The target is a DUF4240 domain-containing protein from unclassified Pseudofrankia.

Target sequence: MDEESWEAWVRRYGLRPAATDLGEVRDMVRAETALGWDADVELMRVGCVQLFNAGALADVLTVWGAKGANFDAHCSIDIQLLCGAGLDEVKTHLWAARAYSEEATKALEYLLECEAAGDFEDFTVERWSRAMADYYETS

Starting minibinder sequence: MSIEKKRVARTIDFMLAAVGEIEGVDPELLQELEDELIELKAEVPSLSEKELFRRFAKLRKTHNKYVREGYEAAQAAAAAAA

In silico complex, binder last:
Amino acid sequence: MDEESWEAWVRRYGLRPAATDLGEVRDMVRAETALGWDADVELMRVGCVQLFNAGALADVLTVWGAKGANFDAHCSIDIQLLCGAGLDEVKTHLWAARAYSEEATKALEYLLECEAAGDFEDFTVERWSRAMADYYETS
Amino acid sequence: MSIEKKRVARTIDFMLAAVGEIEGVDPELLQELEDELIELKAEVPSLSEKELFRRFAKLRKTHNKYVREGYEAAQAAAAAAA
Repeated sequence: MDEESWEAWVRRYGLRPAATDLGEVRDMVRAETALGWDADVELMRVGCVQLFNAGALADVLTVWGAKGANFDAHCSIDIQLLCGAGLDEVKTHLWAARAYSEEATKALEYLLECEAAGDFEDFTVERWSRAMADYYETS
Repeated sequence: MSIEKKRVARTIDFMLAAVGEIEGVDPELLQELEDELIELKAEVPSLSEKELFRRFAKLRKTHNKYVREGYEAAQAAAAAAA
């Protein structure tokens, strides 16, 4: 009956928002992250998918922060969603950021553990972007 | 099996491991959640993605509620001991 917040968000912005709308996406993801246990995880996840599709390295830690908001967020926001710019590109970015960001250090450590576990075996940005589009169009 | 179904199955395994570490929540409720997660995992290959994701979302919300309750109980216990 009533539309979920994430459904309205997708209808308004699509999964690939215009560049001029990405500020609103970042603001929404950060606002939900700050709510911690009270976060709307489905809405936050959609925002992370939108940032993944945009592929900006500057958004990597925003997605990481959202993944850490609560346990449901950790389970729902997959590590691959940090990697819209590409796996190697994100690893290089986080490595460089280690000098001044404890958050980047922790994100890199977790990313490398997941990679070692095989989580990126079939990963490409295109394959994951398509999988996310299929998820939201089928759901 | 689709990439999304594989991720759900792996996430359920992670959630099941976490259930065993929750304290301060009624053990019967934790057992019921654990049983439901096991049942859903077994059904992953046969369910439509729409039905799977709907049922998974409900179990994720329940799981998160119990994890939060356990965390809050631990905080309360720590405060009382201080």

All structures and changes in binding described here come from computational prediction, not from laboratory measurement.

The first variant carries R68L in binder helix 3, where the arginine lies against target W37 and forms a salt bridge with target D38. It scores below the starting sequence, which remains the working design. No reliable binding pose emerges, but leucine cannot pair with D38, so the lost charge is a likely cause.

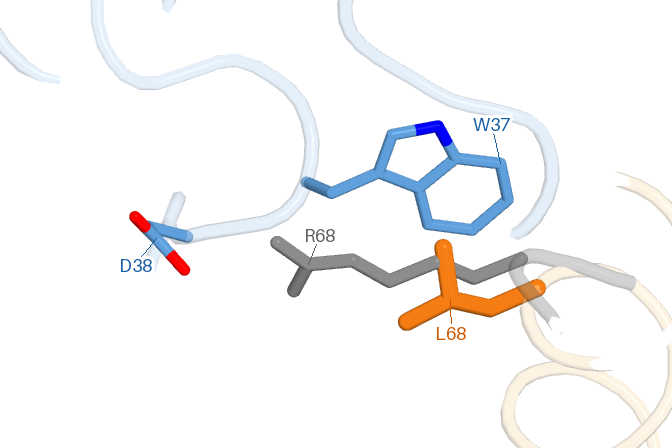
R68L beside target W37 and D38, with the old side chain in gray, the new one in orange and target residues in blue. These views use one predicted model apiece and draw its polar contacts as dashes; only those that persist from model to model count as bonds in the text.

E4W and R60L are introduced together. E4, in binder helix 1, grazes target A131 and M132, while R60, in helix 3, forms salt bridges with target E42 and D72 and a hydrogen bond with S76. The pair is predicted to weaken binding greatly, and the binder's placement becomes uncertain. Removing a positive charge from between acidic residues is plausibly costly, although the bulky tryptophan may also contribute.

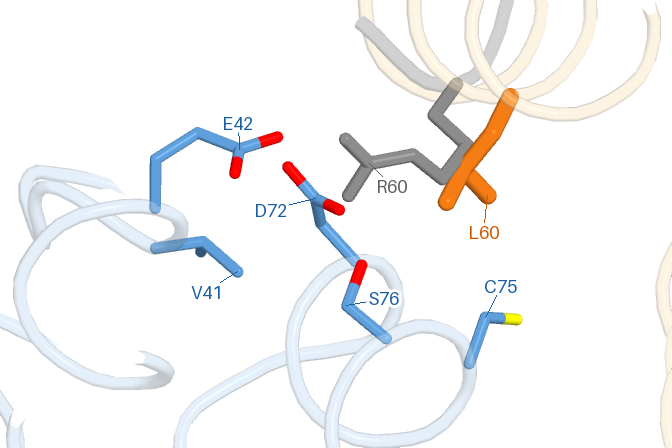
R60L with target V41, E42, D72, C75 and S76.

The next variant combines R7Q and Y71H. Binder R7 contacts target W128 and pairs with D78, but also sits near the like charge of target R45; binder Y71 only brushes target W37. This variant ranks far better and becomes the working design. Q7 rests against target D78 and hydrogen-bonds to Q80, while H71 stays at the margin of W37. Elsewhere, binder R60 trades its hydrogen bond to target S76 for packing against C75 and S76, and binder K61 settles against target D72. Relief of repulsion from R45 may explain the gain, but neither mutation is tested alone.

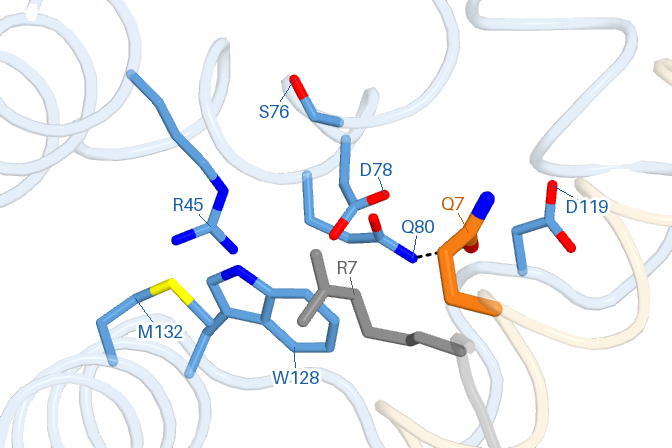
R7Q among target residues including R45, D78, Q80 and W128.

V67I and R68E alter adjacent positions in binder helix 3. V67 sits against target W37 and F71, and R68 still engages W37 and D38. The result is a much poorer predicted binder than the working design, with no dependable pose. Glutamate would be expected to repel D38, consistent with the earlier cost of losing R68, though the isoleucine's share is unknown.

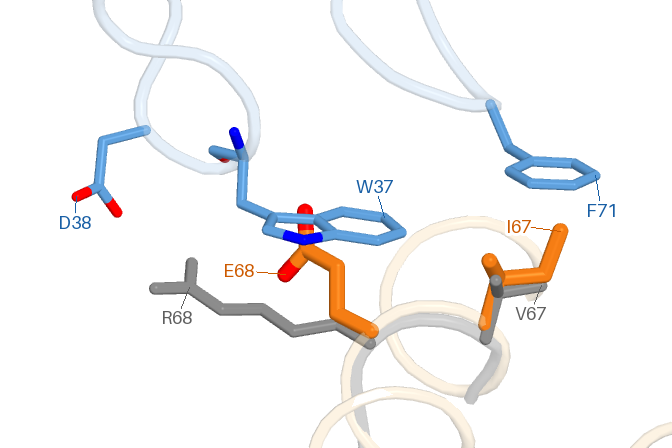
V67I and R68E laid onto the earlier design's pose, near target W37, D38 and F71.

E4L replaces a binder glutamate that now lies against target A131. The mutation is predicted to strengthen binding and is carried forward. L4 contacts both W128 and A131 of the target, and neighboring binder I3 also reaches A131. This patch is largely nonpolar, so it probably accommodates leucine more readily than a charged carboxylate.

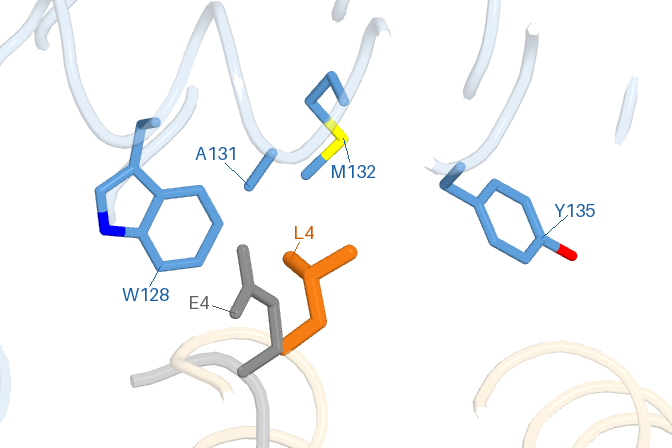
E4L with target W128, A131, M132 and Y135.

In binder helix 3, K61Y replaces a lysine that forms salt bridges with target E42 and D72. The variant scores far below the working design, and its binding geometry is unresolved. Tyrosine is neutral and bulky, which suggests that it is a poor substitute for a flexible cation beside these acids.

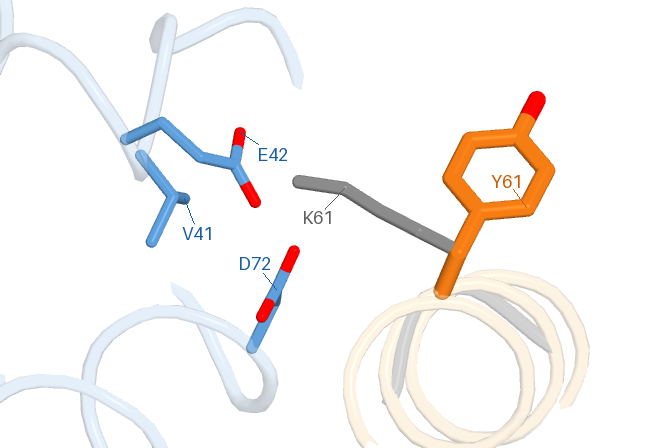
K61Y laid onto the earlier design's pose, near target V41, E42 and D72.

R60V changes the neighboring binder arginine, which pairs with the same target acids and lies along C75 and S76. Predicted binding weakens sharply. The complex is too uncertain for new contacts to be assigned, but valine has neither the charge nor the reach of arginine. Because this mutation stands alone, it supports the idea that losing R60 also hurts the earlier variant containing R60L.

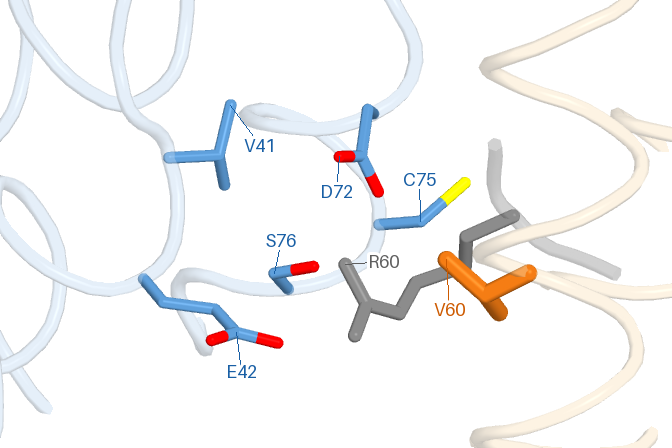
R60V with target V41, E42, D72, C75 and S76.

F56R places an arginine one turn earlier in binder helix 3, where phenylalanine makes only glancing contact with target C75. It ranks far worse and yields no trustworthy pose. So light a contact does not explain the loss; F56 may support the binder's own fold, or arginine may be repelled by nearby target R45.

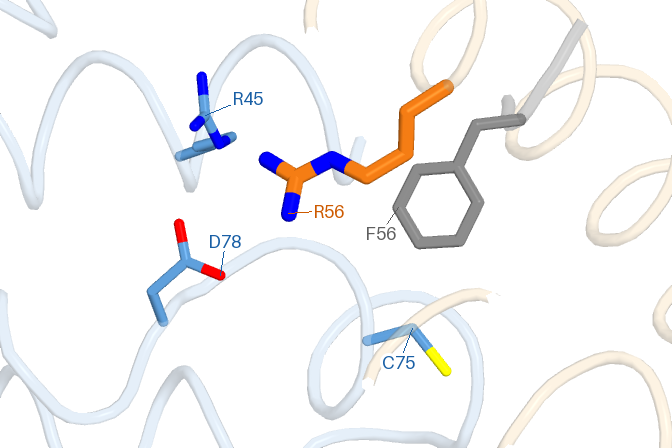
F56R with target R45, C75 and D78.

M15I exchanges one hydrophobic residue for another in binder helix 1, at a position touching target C75. The variant is a poorer predicted binder than the working design. I15 keeps that contact, but packing is lost between binder I3 and target A131, and between binder K61 and target D72. The stiffer, β-branched side chain may shift how the helices sit on the target.

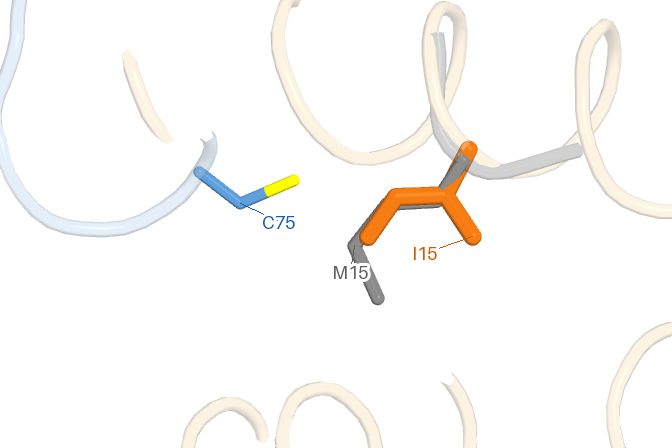
M15I beside target C75.

L4Y revisits the binder leucine that rests on target W128 and A131. This mutation is predicted to weaken binding substantially. Y4 contacts target Y135 instead, binder Q7 switches its hydrogen bond from target Q80 to D78, and binder R60 packs against target D72 in place of C75 and S76. The larger ring probably cannot occupy the leucine's site, and the disturbance appears to spread across the interface.

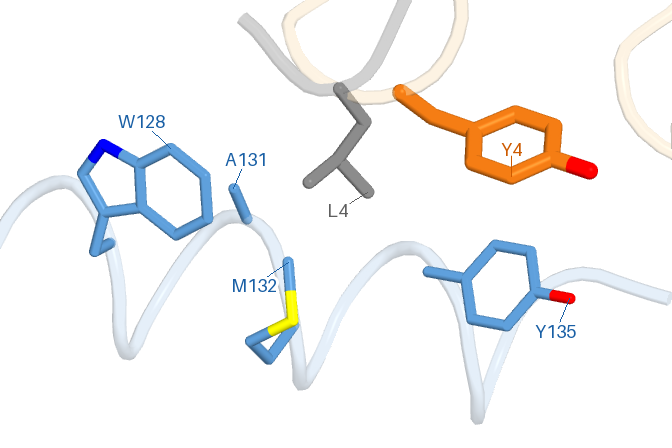
L4Y with target W128, A131, M132 and Y135.

G20Q adds a side chain at a position in binder helix 1 that has no consistent contact with the target. The variant scores above the working design and replaces it. Q20 makes no lasting contact either, although binder M15 now reaches target F71. The benefit is presumably indirect: glutamine favors a helix more than glycine does and may steady this part of the binder.

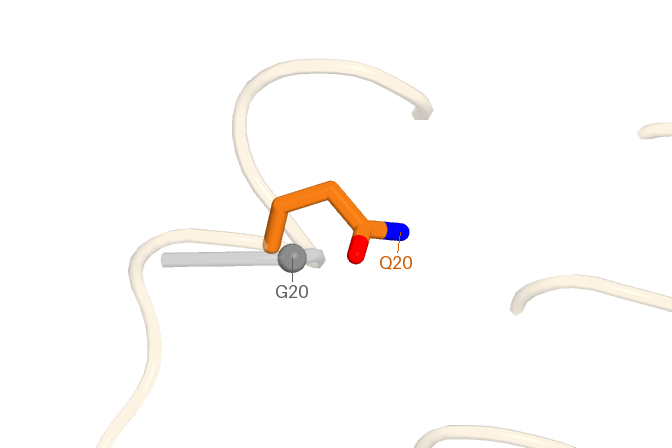
G20Q, with no target residue close enough to be drawn.

K50E reverses a charge in binder helix 3, where the lysine just grazes target T138. It ranks far worse than the working design. E50 has no persistent target contact, and other interactions disappear: binder M15 with target F71, R60 with target S76, and the salt bridge from K61 to target E42. The local contact hardly accounts for this, but added negative charge may be unfavorable against an acidic target.

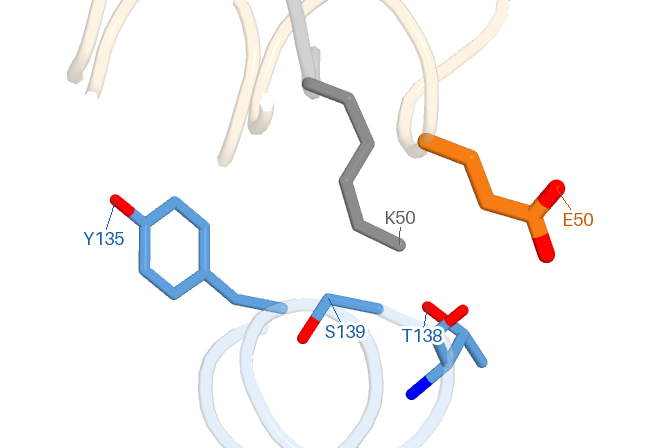
K50E with target Y135, T138 and S139.

I3E and R68I modify opposite ends of the interface. Binder I3 lies against target R127, W128 and A131, and binder R68 against W37 and D38. Together they give a much poorer predicted binder that cannot be placed reliably on the target. Either could be responsible, since one puts a charge on a mostly nonpolar patch and the other again removes the partner of D38.

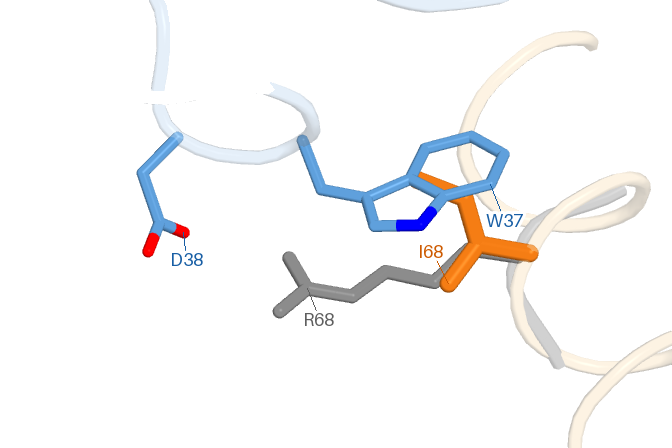
R68I laid onto the earlier design's pose, near target W37 and D38.

Another variant pairs L4V with F56Y. Binder L4 now contacts target W128, A131 and M132, whereas F56 still only skims target C75. The pair scores far below the working design, and no clear binding mode is found. Valine may be too short to fill the leucine's site, or the added hydroxyl may be poorly tolerated at position 56; these effects cannot be separated.

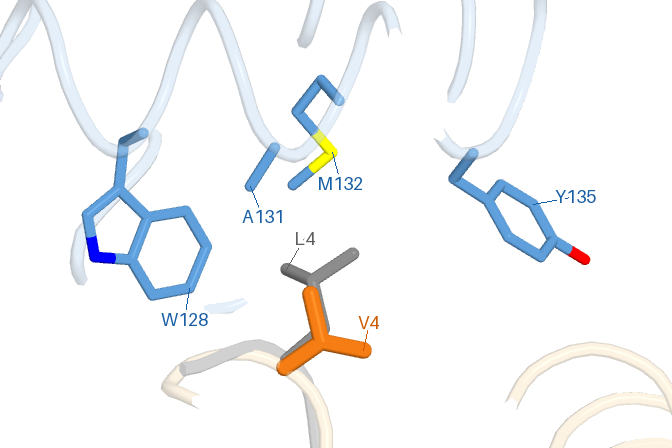
L4V laid onto the earlier design's pose, near target W128, A131, M132 and Y135.

K50Q and N64Y both fall in binder helix 3. K50 lightly touches target T138, while N64 sits against target W37 and D72 and hydrogen-bonds to the backbone of F71 and D72. The combination ranks far worse. Q50 still brushes T138, and Y64 spreads over target W37, N70, F71 and D72, bonding to the W37 backbone instead. Binder R60 and R68 gain hydrogen bonds, but the M15, R60 and K61 interactions lost with K50E are lost again. That shared pattern may reflect removal of the lysine, although losing the asparagine's backbone bonds could matter as much.

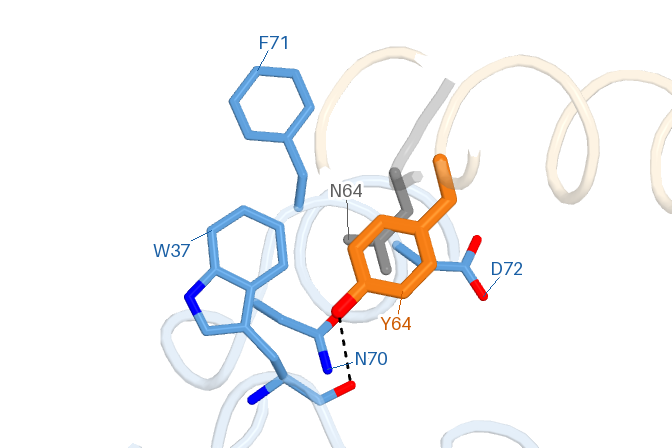
N64Y with target W37, N70, F71 and D72.

H63W enlarges a ring in binder helix 3 that rests against target F71. The mutation is predicted to weaken binding. W63 keeps its contact with F71, but binder F14, M15 and A18 all lose theirs, while binder L4 and K50 pick up contacts with target Y135. Tryptophan probably crowds helix 1 away from F71, and the gains elsewhere do not appear to compensate.

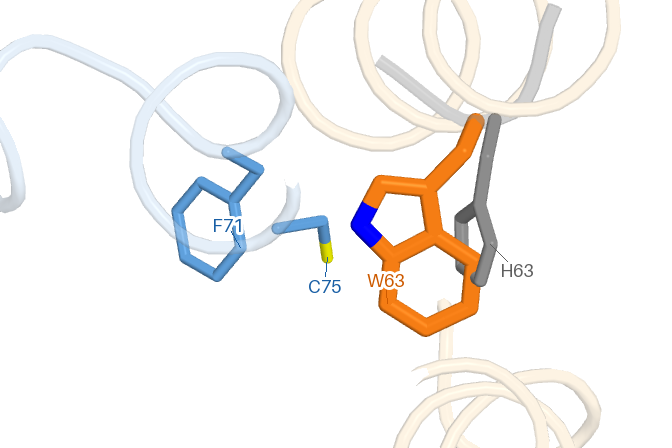
H63W with target F71 and C75.

The best design overall carries E4L, R7Q, G20Q and Y71H. It ranks far better than the starting sequence, and its interface is predicted with confidence.

Final sequence: MSILKKQVARTIDFMLAAVQEIEGVDPELLQELEDELIELKAEVPSLSEKELFRRFAKLRKTHNKYVREGHEAAQAAAAAAA

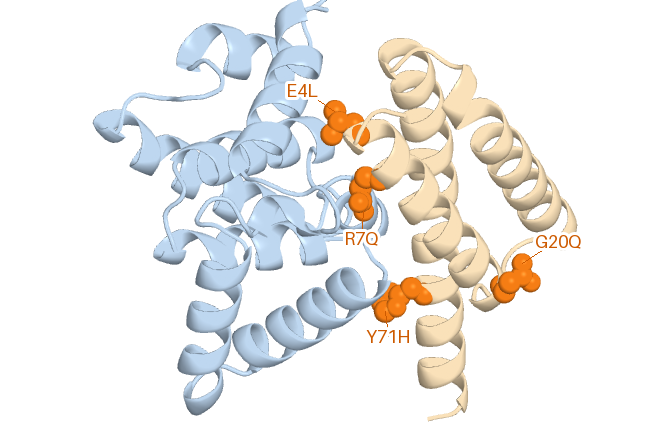
The final complex, with the target in pale blue, the binder in pale orange and side chains that differ from the start as orange spheres.

The predictions favor a binder that meets this target's acidic residues with positive charge. Binder R60 and K61 pair with target E42 and D72, and R68 with target D38; replacing any of them alone with the neutral residues tried weakens predicted binding. Binder K6 and R10 also form salt bridges, with target D122 and D119 respectively, but are not varied. Position 7, near target R45, seems to be an exception that suits a neutral hydrogen-bonding glutamine, although that evidence is shared with Y71H.

At the nonpolar patches, the predictions favor fit over bulk. Target W128, A131 and M132 are covered by medium-sized aliphatic residues at binder positions 3 and 4, with leucine preferred to glutamate or tyrosine at 4. Target F71 is surrounded by binder F14, M15, A18, H63 and V67, with flexible methionine preferred at 15 and the smaller ring at 63, while N64 hydrogen-bonds to the adjacent target backbone. Outside the main contacts, the favored choices are glutamine over glycine at 20 and retention of K50 and F56. The changes to avoid, by these predictions, are stripping positive charge from the target-facing side of helix 3, adding acids there, and placing larger aromatic rings at positions 4 and 63.